# A helical minibinder on a mushroom lectin domain

The surface in question was a patch of strands and loops on a ricin B lectin domain-containing protein from Agaricineae, with tryptophan rings lying among polar side chains. A 65-residue helical minibinder covered it. Every structure and outcome here came from a model's predictions, with no binding measured at the bench.

Target: MGIEAGGRYVITNVKGGTAIDLDGTNNRDIIGYPKHGGPNQQWEAVQADGGWQLKNVRSGTYISFEGNHHDGTKLISSSEPSKWNIVPDEKNGNAFRIFVPNTRMNFDLSNHGDSKPCTPVSLWGKWEGTNQTWIFEKAN

Starting binder: MELTYEELKGLDFDEAMLEIYKNAKTLSEEKAKKLFREVIKAHIGDDEELYEFHMERFKEYKKEQ

Backbone model:
Amino acid sequence: MGIEAGGRYVITNVKGGTAIDLDGTNNRDIIGYPKHGGPNQQWEAVQADGGWQLKNVRSGTYISFEGNHHDGTKLISSSEPSKWNIVPDEKNGNAFRIFVPNTRMNFDLSNHGDSKPCTPVSLWGKWEGTNQTWIFEKAN
Amino acid sequence: MELTYEELKGLDFDEAMLEIYKNAKTLSEEKAKKLFREVIKAHIGDDEELYEFHMERFKEYKKEQ
């Protein structure tokens, strides 16, 4: 794993080129947004019992979801953290996939990795496309 | 009565995929193949890997429902 506990990262989609962004207008929605590196696009990797939590630097809340994890479940920010399994992508070791532990459900930039601002980041069953692969760039 | 491409045409890509999955109990595999190919072509272009993934996912929904 190339991710350091306590490290802060801007996380960009390989396909769409946008960053995982906590929407500043509602402090809840996890979206793809053009990269600017501001604190709402920085995520602290918090190590948690065999996995990771992703804590927003601006809000102190975590990437999570409500209810069951099904295709199309939109990610949200919550004070209740979810645990994530973050692993290198099998085809591109410089990129990562972010899974619900013990499942094949992983982060998906919606609409086949659409670069349009405010495109949701959702959970979807793993497929080989790069809209489900992410670059973790160390902040500053 | 059966889901048609015209009903999917105005949806975002993910919405269209989910709509086809939602109809897994009533759509034949043959009808689903045509719908997936039409929607993928309209949004993406020809992409056999993407088509195969969605078709396999559809079969899972059909089995689970």

The binder's first helix lay against the target's Asn111, Trp124 and Asp71. Its second helix reached the target's His112, and its third ran across His112, Trp127, Trp124 and Asp71. Each candidate was made from the incumbent, the best design so far, and compared with it. All mutations were in the binder.

## The target's Asn111 loop and Trp127

We began with Asp12Thr/Phe13His/Ile44Leu/Phe53His, which was predicted to bind better than the start. Binder Thr12 only grazed the target's Asn111, where aspartate had packed. His13 still rested on Asn111 but gave up phenylalanine's backbone hydrogen bond and its contact with target His112, which Leu44 continued to touch. Binder His53 kept target Trp127 while leaving Trp124 and Gly125. Contacts thinned overall, so they did not explain the gain. All four mutations went forward in the new incumbent.

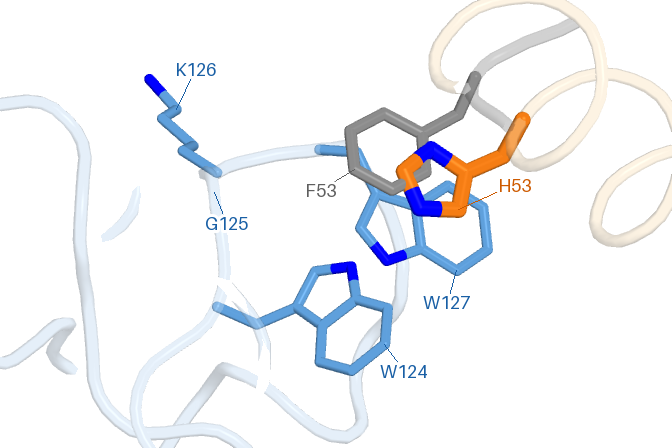
Phe53His near target Trp124, Gly125 and Trp127, with the old side chain gray, the new one orange and target residues blue. Only one of the repeated predictions is pictured each time, with dashes for its possible hydrogen bonds; the description keeps to bonds found in a majority of the models.

Thr12Lys/His13Thr/Leu50Ile/His53Ala was far inferior by the score. Binder Ile50 and Ala53 retained their predecessors' partners, and Thr13 made a backbone hydrogen bond to target Asn111. However, binder Lys12 came close to target Lys116. Repulsion between those positive charges may have hurt, as may alanine's smaller surface against target Trp127.

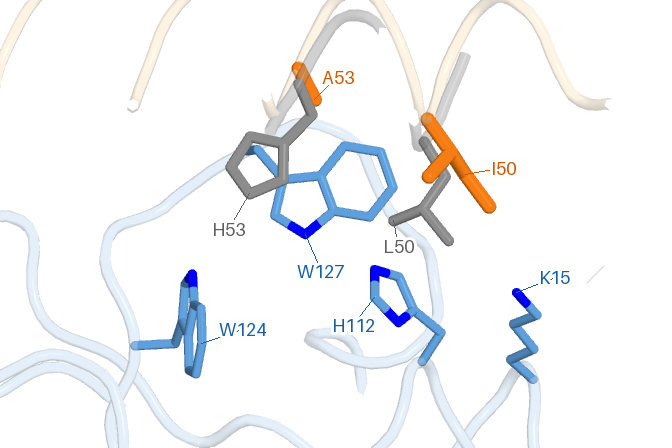
Leu50Ile and His53Ala near target His112, Trp124 and Trp127.

## The target's Ser110 and Asp71

The candidate Asp14Pro/Tyr61Arg was predicted to bind far worse, and the model could not place it reliably. Binder Asp14 had packed on target Ser110, Asn111 and Trp124 and hydrogen-bonded with Asn111, while binder Tyr61 had hydrogen-bonded to target Asp71. Proline lacks both a carboxylate and a backbone NH, so it plausibly disrupted the bonding to Asn111.

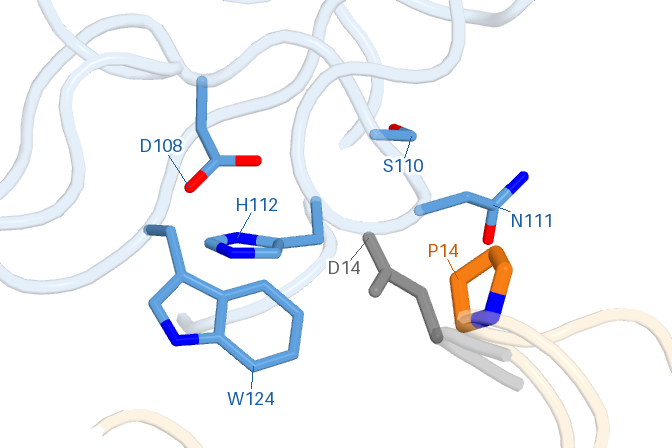
Asp14Pro, laid onto the incumbent's pose, near target Ser110, Asn111 and Trp124.

Asp14Glu/Leu18Phe/Glu49Arg/Tyr61His also scored as far inferior, with no dependable placement. Binder Glu49 had sat near the like charge of target Glu128, but reversing it did not rescue this combination. Glutamate lengthened binder position 14, and phenylalanine added bulk where Leu18 had met target Asp71 and Trp124. Crowding was one possible cause.

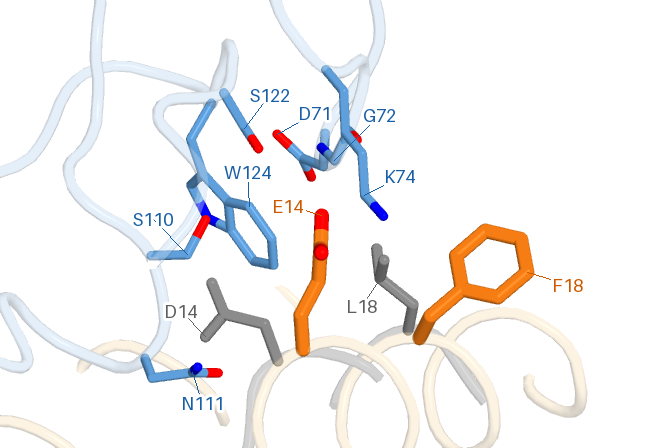
Asp14Glu and Leu18Phe, laid onto the incumbent's pose, near target Asp71, Asn111 and Trp124.

With Thr12Pro/His13Phe/Arg57Tyr/Tyr61Lys, predicted binding was far worse and the binder's location uncertain. Besides altering the binder residues beside target Asn111, this candidate replaced Arg57, which had formed a salt bridge with target Asp71, and Tyr61, which had hydrogen-bonded to it. Lysine offered a positive charge, but perhaps from the wrong place.

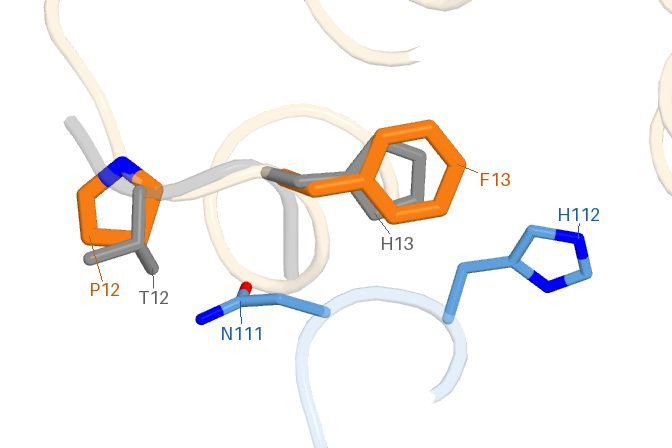
His13Phe and Thr12Pro near target Asn111 and His112.

## Between the target's Asp71 and His112

Leu18Tyr/Leu50Met was superior by the score. Binder Leu18 had packed on target Asp71 and Trp124, whereas tyrosine reached target His70, a reasonable partner for an aromatic ring. Binder Met50 kept leucine's partners, target His112 and Trp127, with a longer, more flexible chain.

Neighbors adjusted too. Binder Asp14 gained a hydrogen bond to target Ser110 and no longer sat close to the negative Asp108. Binder Tyr21 regained a contact with target Asp71, and Leu44 met Asn111 as His13 drew back. Either mutation could have driven the gain, and both were carried forward in the new incumbent.

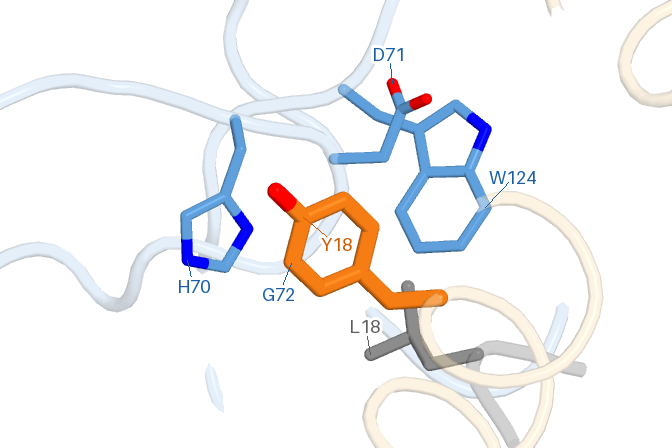
Leu18Tyr near target His70, Asp71 and Trp124.

Met50Leu/His54Met was predicted to bind worse. Binder Leu50 touched target His112 and Trp127 as methionine had, and Met54 took over histidine's packing on target Trp124. With the partners unchanged, the contacts offered no clear explanation.

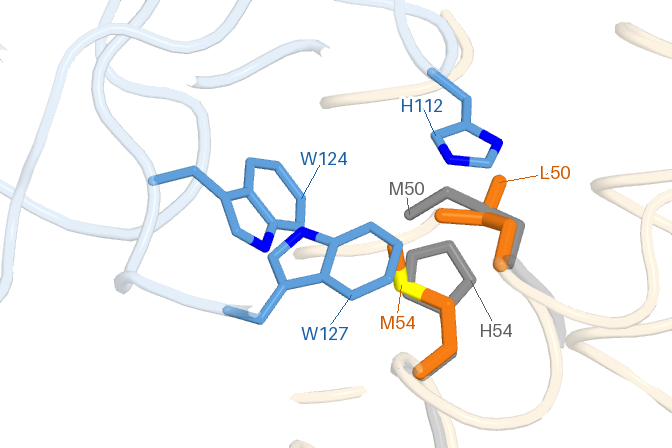
Met50Leu and His54Met near target His112, Trp124 and Trp127.

Next came Leu44Lys/Asp47Pro/Glu49Asp/Tyr61Trp, far inferior by the score. In the incumbent, binder Leu44 had touched target Asn111, Asp47 had hydrogen-bonded to His112, and Glu49 had lain against His112 and Trp127. None of their replacements held a steady contact. Binder Met50 also left target Trp127, and His53 lost a hydrogen bond to Trp124. Since binder Trp61 preserved the bond to target Asp71, the damage probably lay around His112 and the tryptophans.

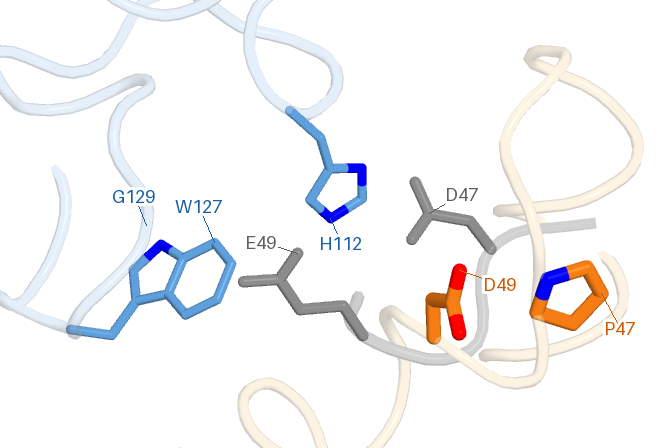
Glu49Asp and Asp47Pro near target His112 and Trp127.

## Around the target's Trp124

Asp14Trp/Glu60Tyr was predicted to bind far worse and yielded no trustworthy pose. Binder Glu60 had made no lasting contact, so suspicion fell mainly on position 14. There, a bulky indole replaced the small carboxylate that had bonded to target Ser110 beside Trp124.

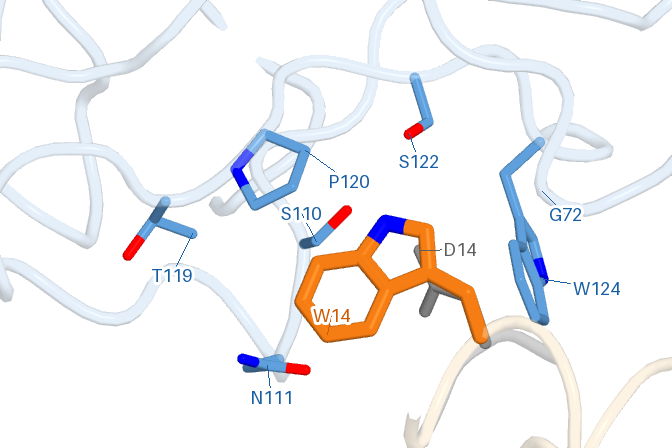
Asp14Trp, laid onto the incumbent's pose, near target Ser110, Asn111 and Trp124.

The score ranked Asp14Gly/Tyr18Leu/Glu49Val/Arg57His far inferior, again without a settled pose. Glycine removed the side chain that bonded to target Ser110, leucine removed the ring on target His70, and valine shortened the reach toward target Trp127. Histidine, short and usually neutral, was an unlikely substitute in the salt bridge to target Asp71.

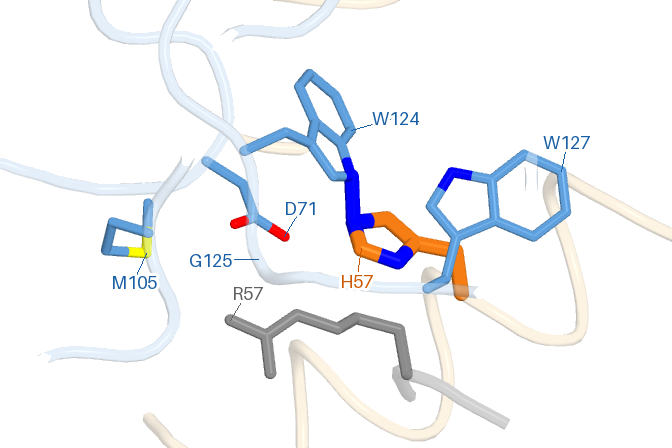
Arg57His near target Asp71, Met105 and Trp124.

For Tyr18Gln/Leu44Met/Glu49Leu/His53Phe, the prediction was far worse binding, with the complex unresolved. The mutations altered contacts with target His70, Asn111, His112 and Trp127. Phenylalanine also could not make binder His53's hydrogen bond to target Trp124, although the starting design had accommodated it.

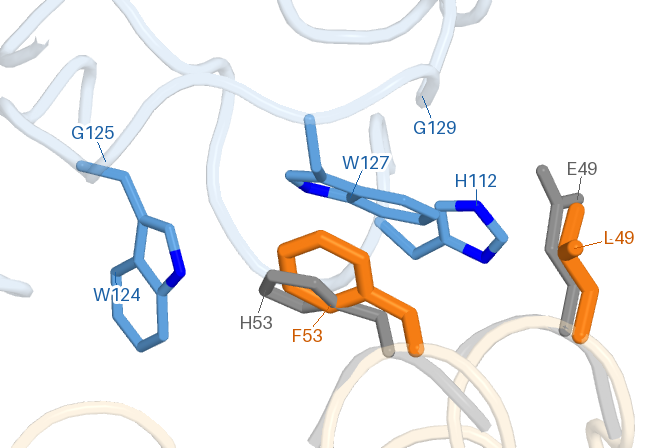
His53Phe and Glu49Leu, laid onto the incumbent's pose, near target His112, Trp124 and Trp127.

Tyr18Leu/Tyr21Leu/His53Gln/Arg57Tyr proved far inferior by the score and could not be positioned with confidence. The binder lost the rings that had met target His70, Trp124 and Trp127, along with its salt bridge to Asp71. Any of these losses might have mattered.

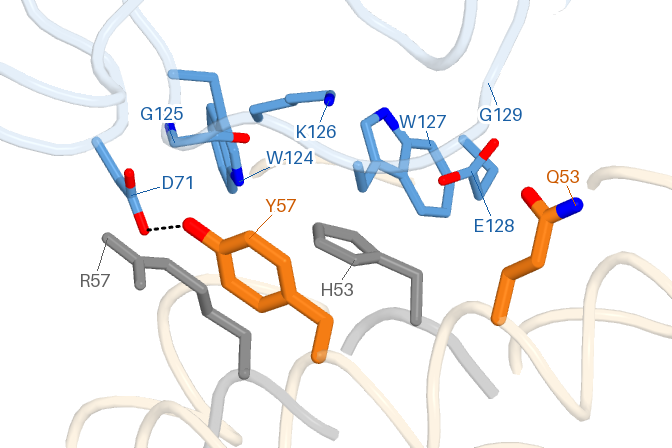
Arg57Tyr and His53Gln near target Asp71, Trp124 and Trp127.

## Across from the target's Asp71 and Gly125

His13Tyr/Glu49Pro/Met50Trp/Arg57Phe was predicted to bind worse, in a shifted pose. Binder Tyr13 packed on target Asn111 and His112, where histidine had merely brushed Asn111. Binder Phe57 traded the salt bridge for packing on target Arg104 and Gly125. Meanwhile, Pro49 and Trp50 lost hold of target His112 and Trp127. The new aromatic contacts apparently compensated only in part.

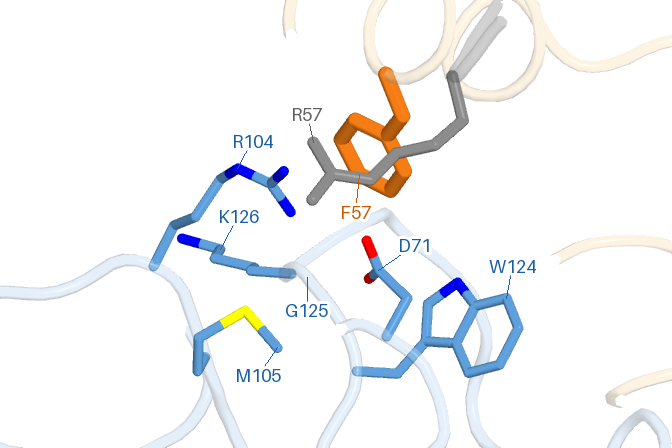
Arg57Phe near target Asp71, Arg104 and Gly125.

Tyr18Ala/Arg57Asp came out far inferior by the score, with no credible binding position. Alanine removed the ring against target His70, and aspartate put a negative charge where the binder had paired with target Asp71, plausibly turning attraction into repulsion.

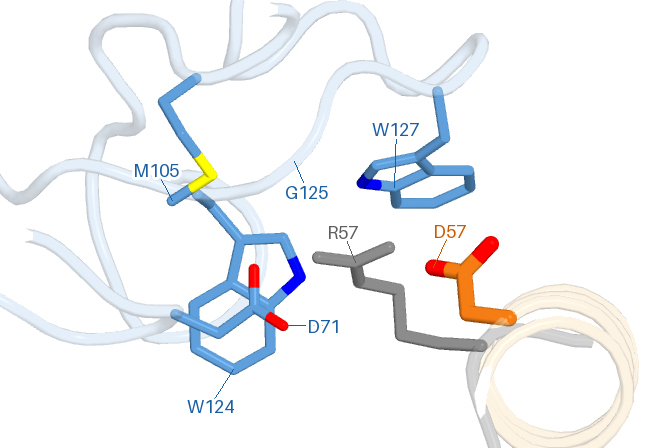
Arg57Asp, laid onto the incumbent's pose, near target Asp71, Met105 and Trp124.

The candidate Glu49Gly/Arg57Met was predicted to bind far worse, and its placement was unreliable. Methionine kept much of arginine's length but had no charge for target Asp71. Glycine gave up the packing on target His112 and Trp127 and may also have loosened the binder's third helix.

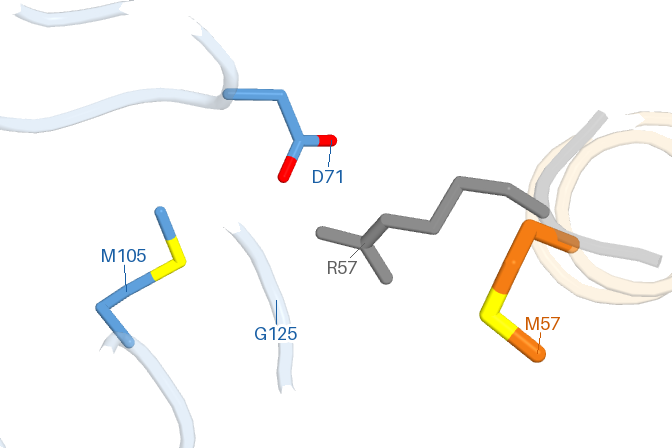
Arg57Met, laid onto the incumbent's pose, near target Asp71, Met105 and Gly125.

Tyr18Phe/Leu44Met/Met50Gln/Tyr61Phe was far inferior by the score and had no convincing pose, even with binder Arg57 intact. Phe61 lacked the hydroxyl that had bonded to target Asp71, and Gln50 put a polar amide where methionine had lain on target His112 and Trp127. The milder changes facing target His70 and Asn111 could not be excluded as causes.

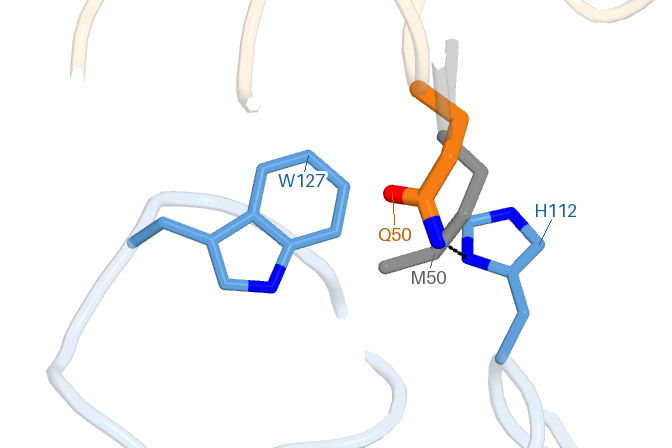
Met50Gln near target His112 and Trp127.

His13Tyr/Tyr21Ile/Asp47Tyr/Arg57Asn was predicted to bind far worse, leaving the orientation in doubt. Binder His13 had contributed little contact, but Tyr21 had packed on target Asp71 and Trp124, and Asp47 had bonded to His112. Short, neutral asparagine could not reproduce the salt bridge to target Asp71.

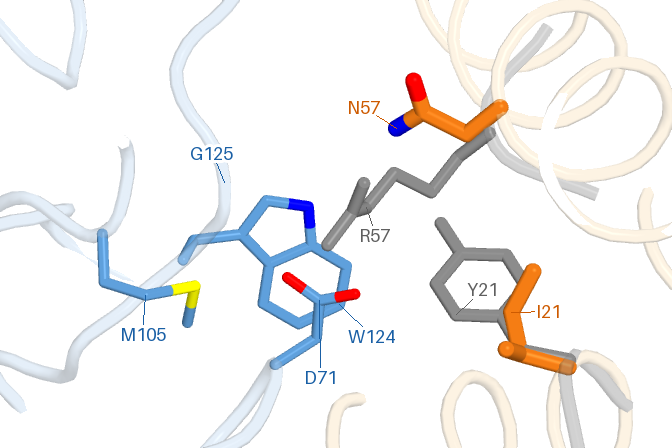
Arg57Asn and Tyr21Ile, laid onto the incumbent's pose, near target Asp71 and Trp124.

## The whole interface

The best design was the incumbent established by Leu18Tyr/Leu50Met, which also carried Asp12Thr/Phe13His/Ile44Leu/Phe53His. It was predicted to bind far better than the start, with a confidently modelled interface.

Final binder: MELTYEELKGLTHDEAMYEIYKNAKTLSEEKAKKLFREVIKAHLGDDEEMYEHHMERFKEYKKEQ

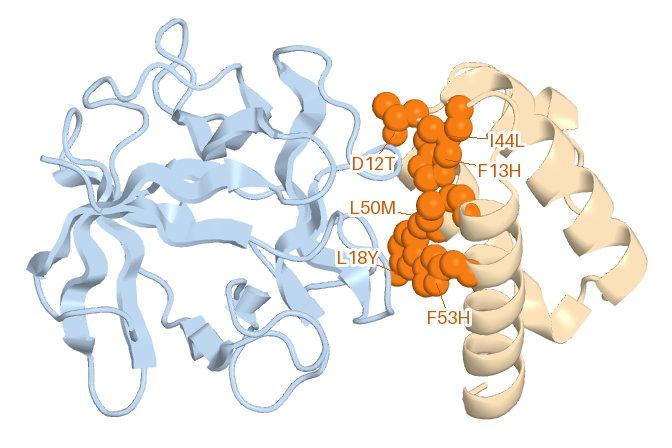
The final complex, with the target pale blue, the binder pale orange and side chains that differ from the start as orange spheres.

What did this target want? Mutations always came in groups, so each preference remained an inference. At the target's Asp71, the predictions favored a long positive side chain, binder Arg57, supported by a hydrogen-bond donor, Tyr61. At the target's Ser110, they favored the compact carboxylate of binder Asp14. Every candidate that replaced Asp14 or Arg57 fared worse.

The target's rings were best covered by aromatic or flexible nonpolar groups: binder Tyr18 on His70, Met17, Tyr21 and His54 on Trp124, and Met50 on His112 and Trp127. Binder His53 combined packing on Trp127 with a hydrogen bond to Trp124. Around the target's Asn111 and His112, the favored arrangement was binder Leu44 for packing, Asp47 for hydrogen bonding and Glu49 for reach.

The predictions argued against proline at binder positions 14, 47 and 49, glycine or added bulk at 14, lysine at 12, and tryptophan or glutamine at 50. Most consistently, they disfavored combinations that stripped away the binder's polar partners for the target's Asp71 and Ser110.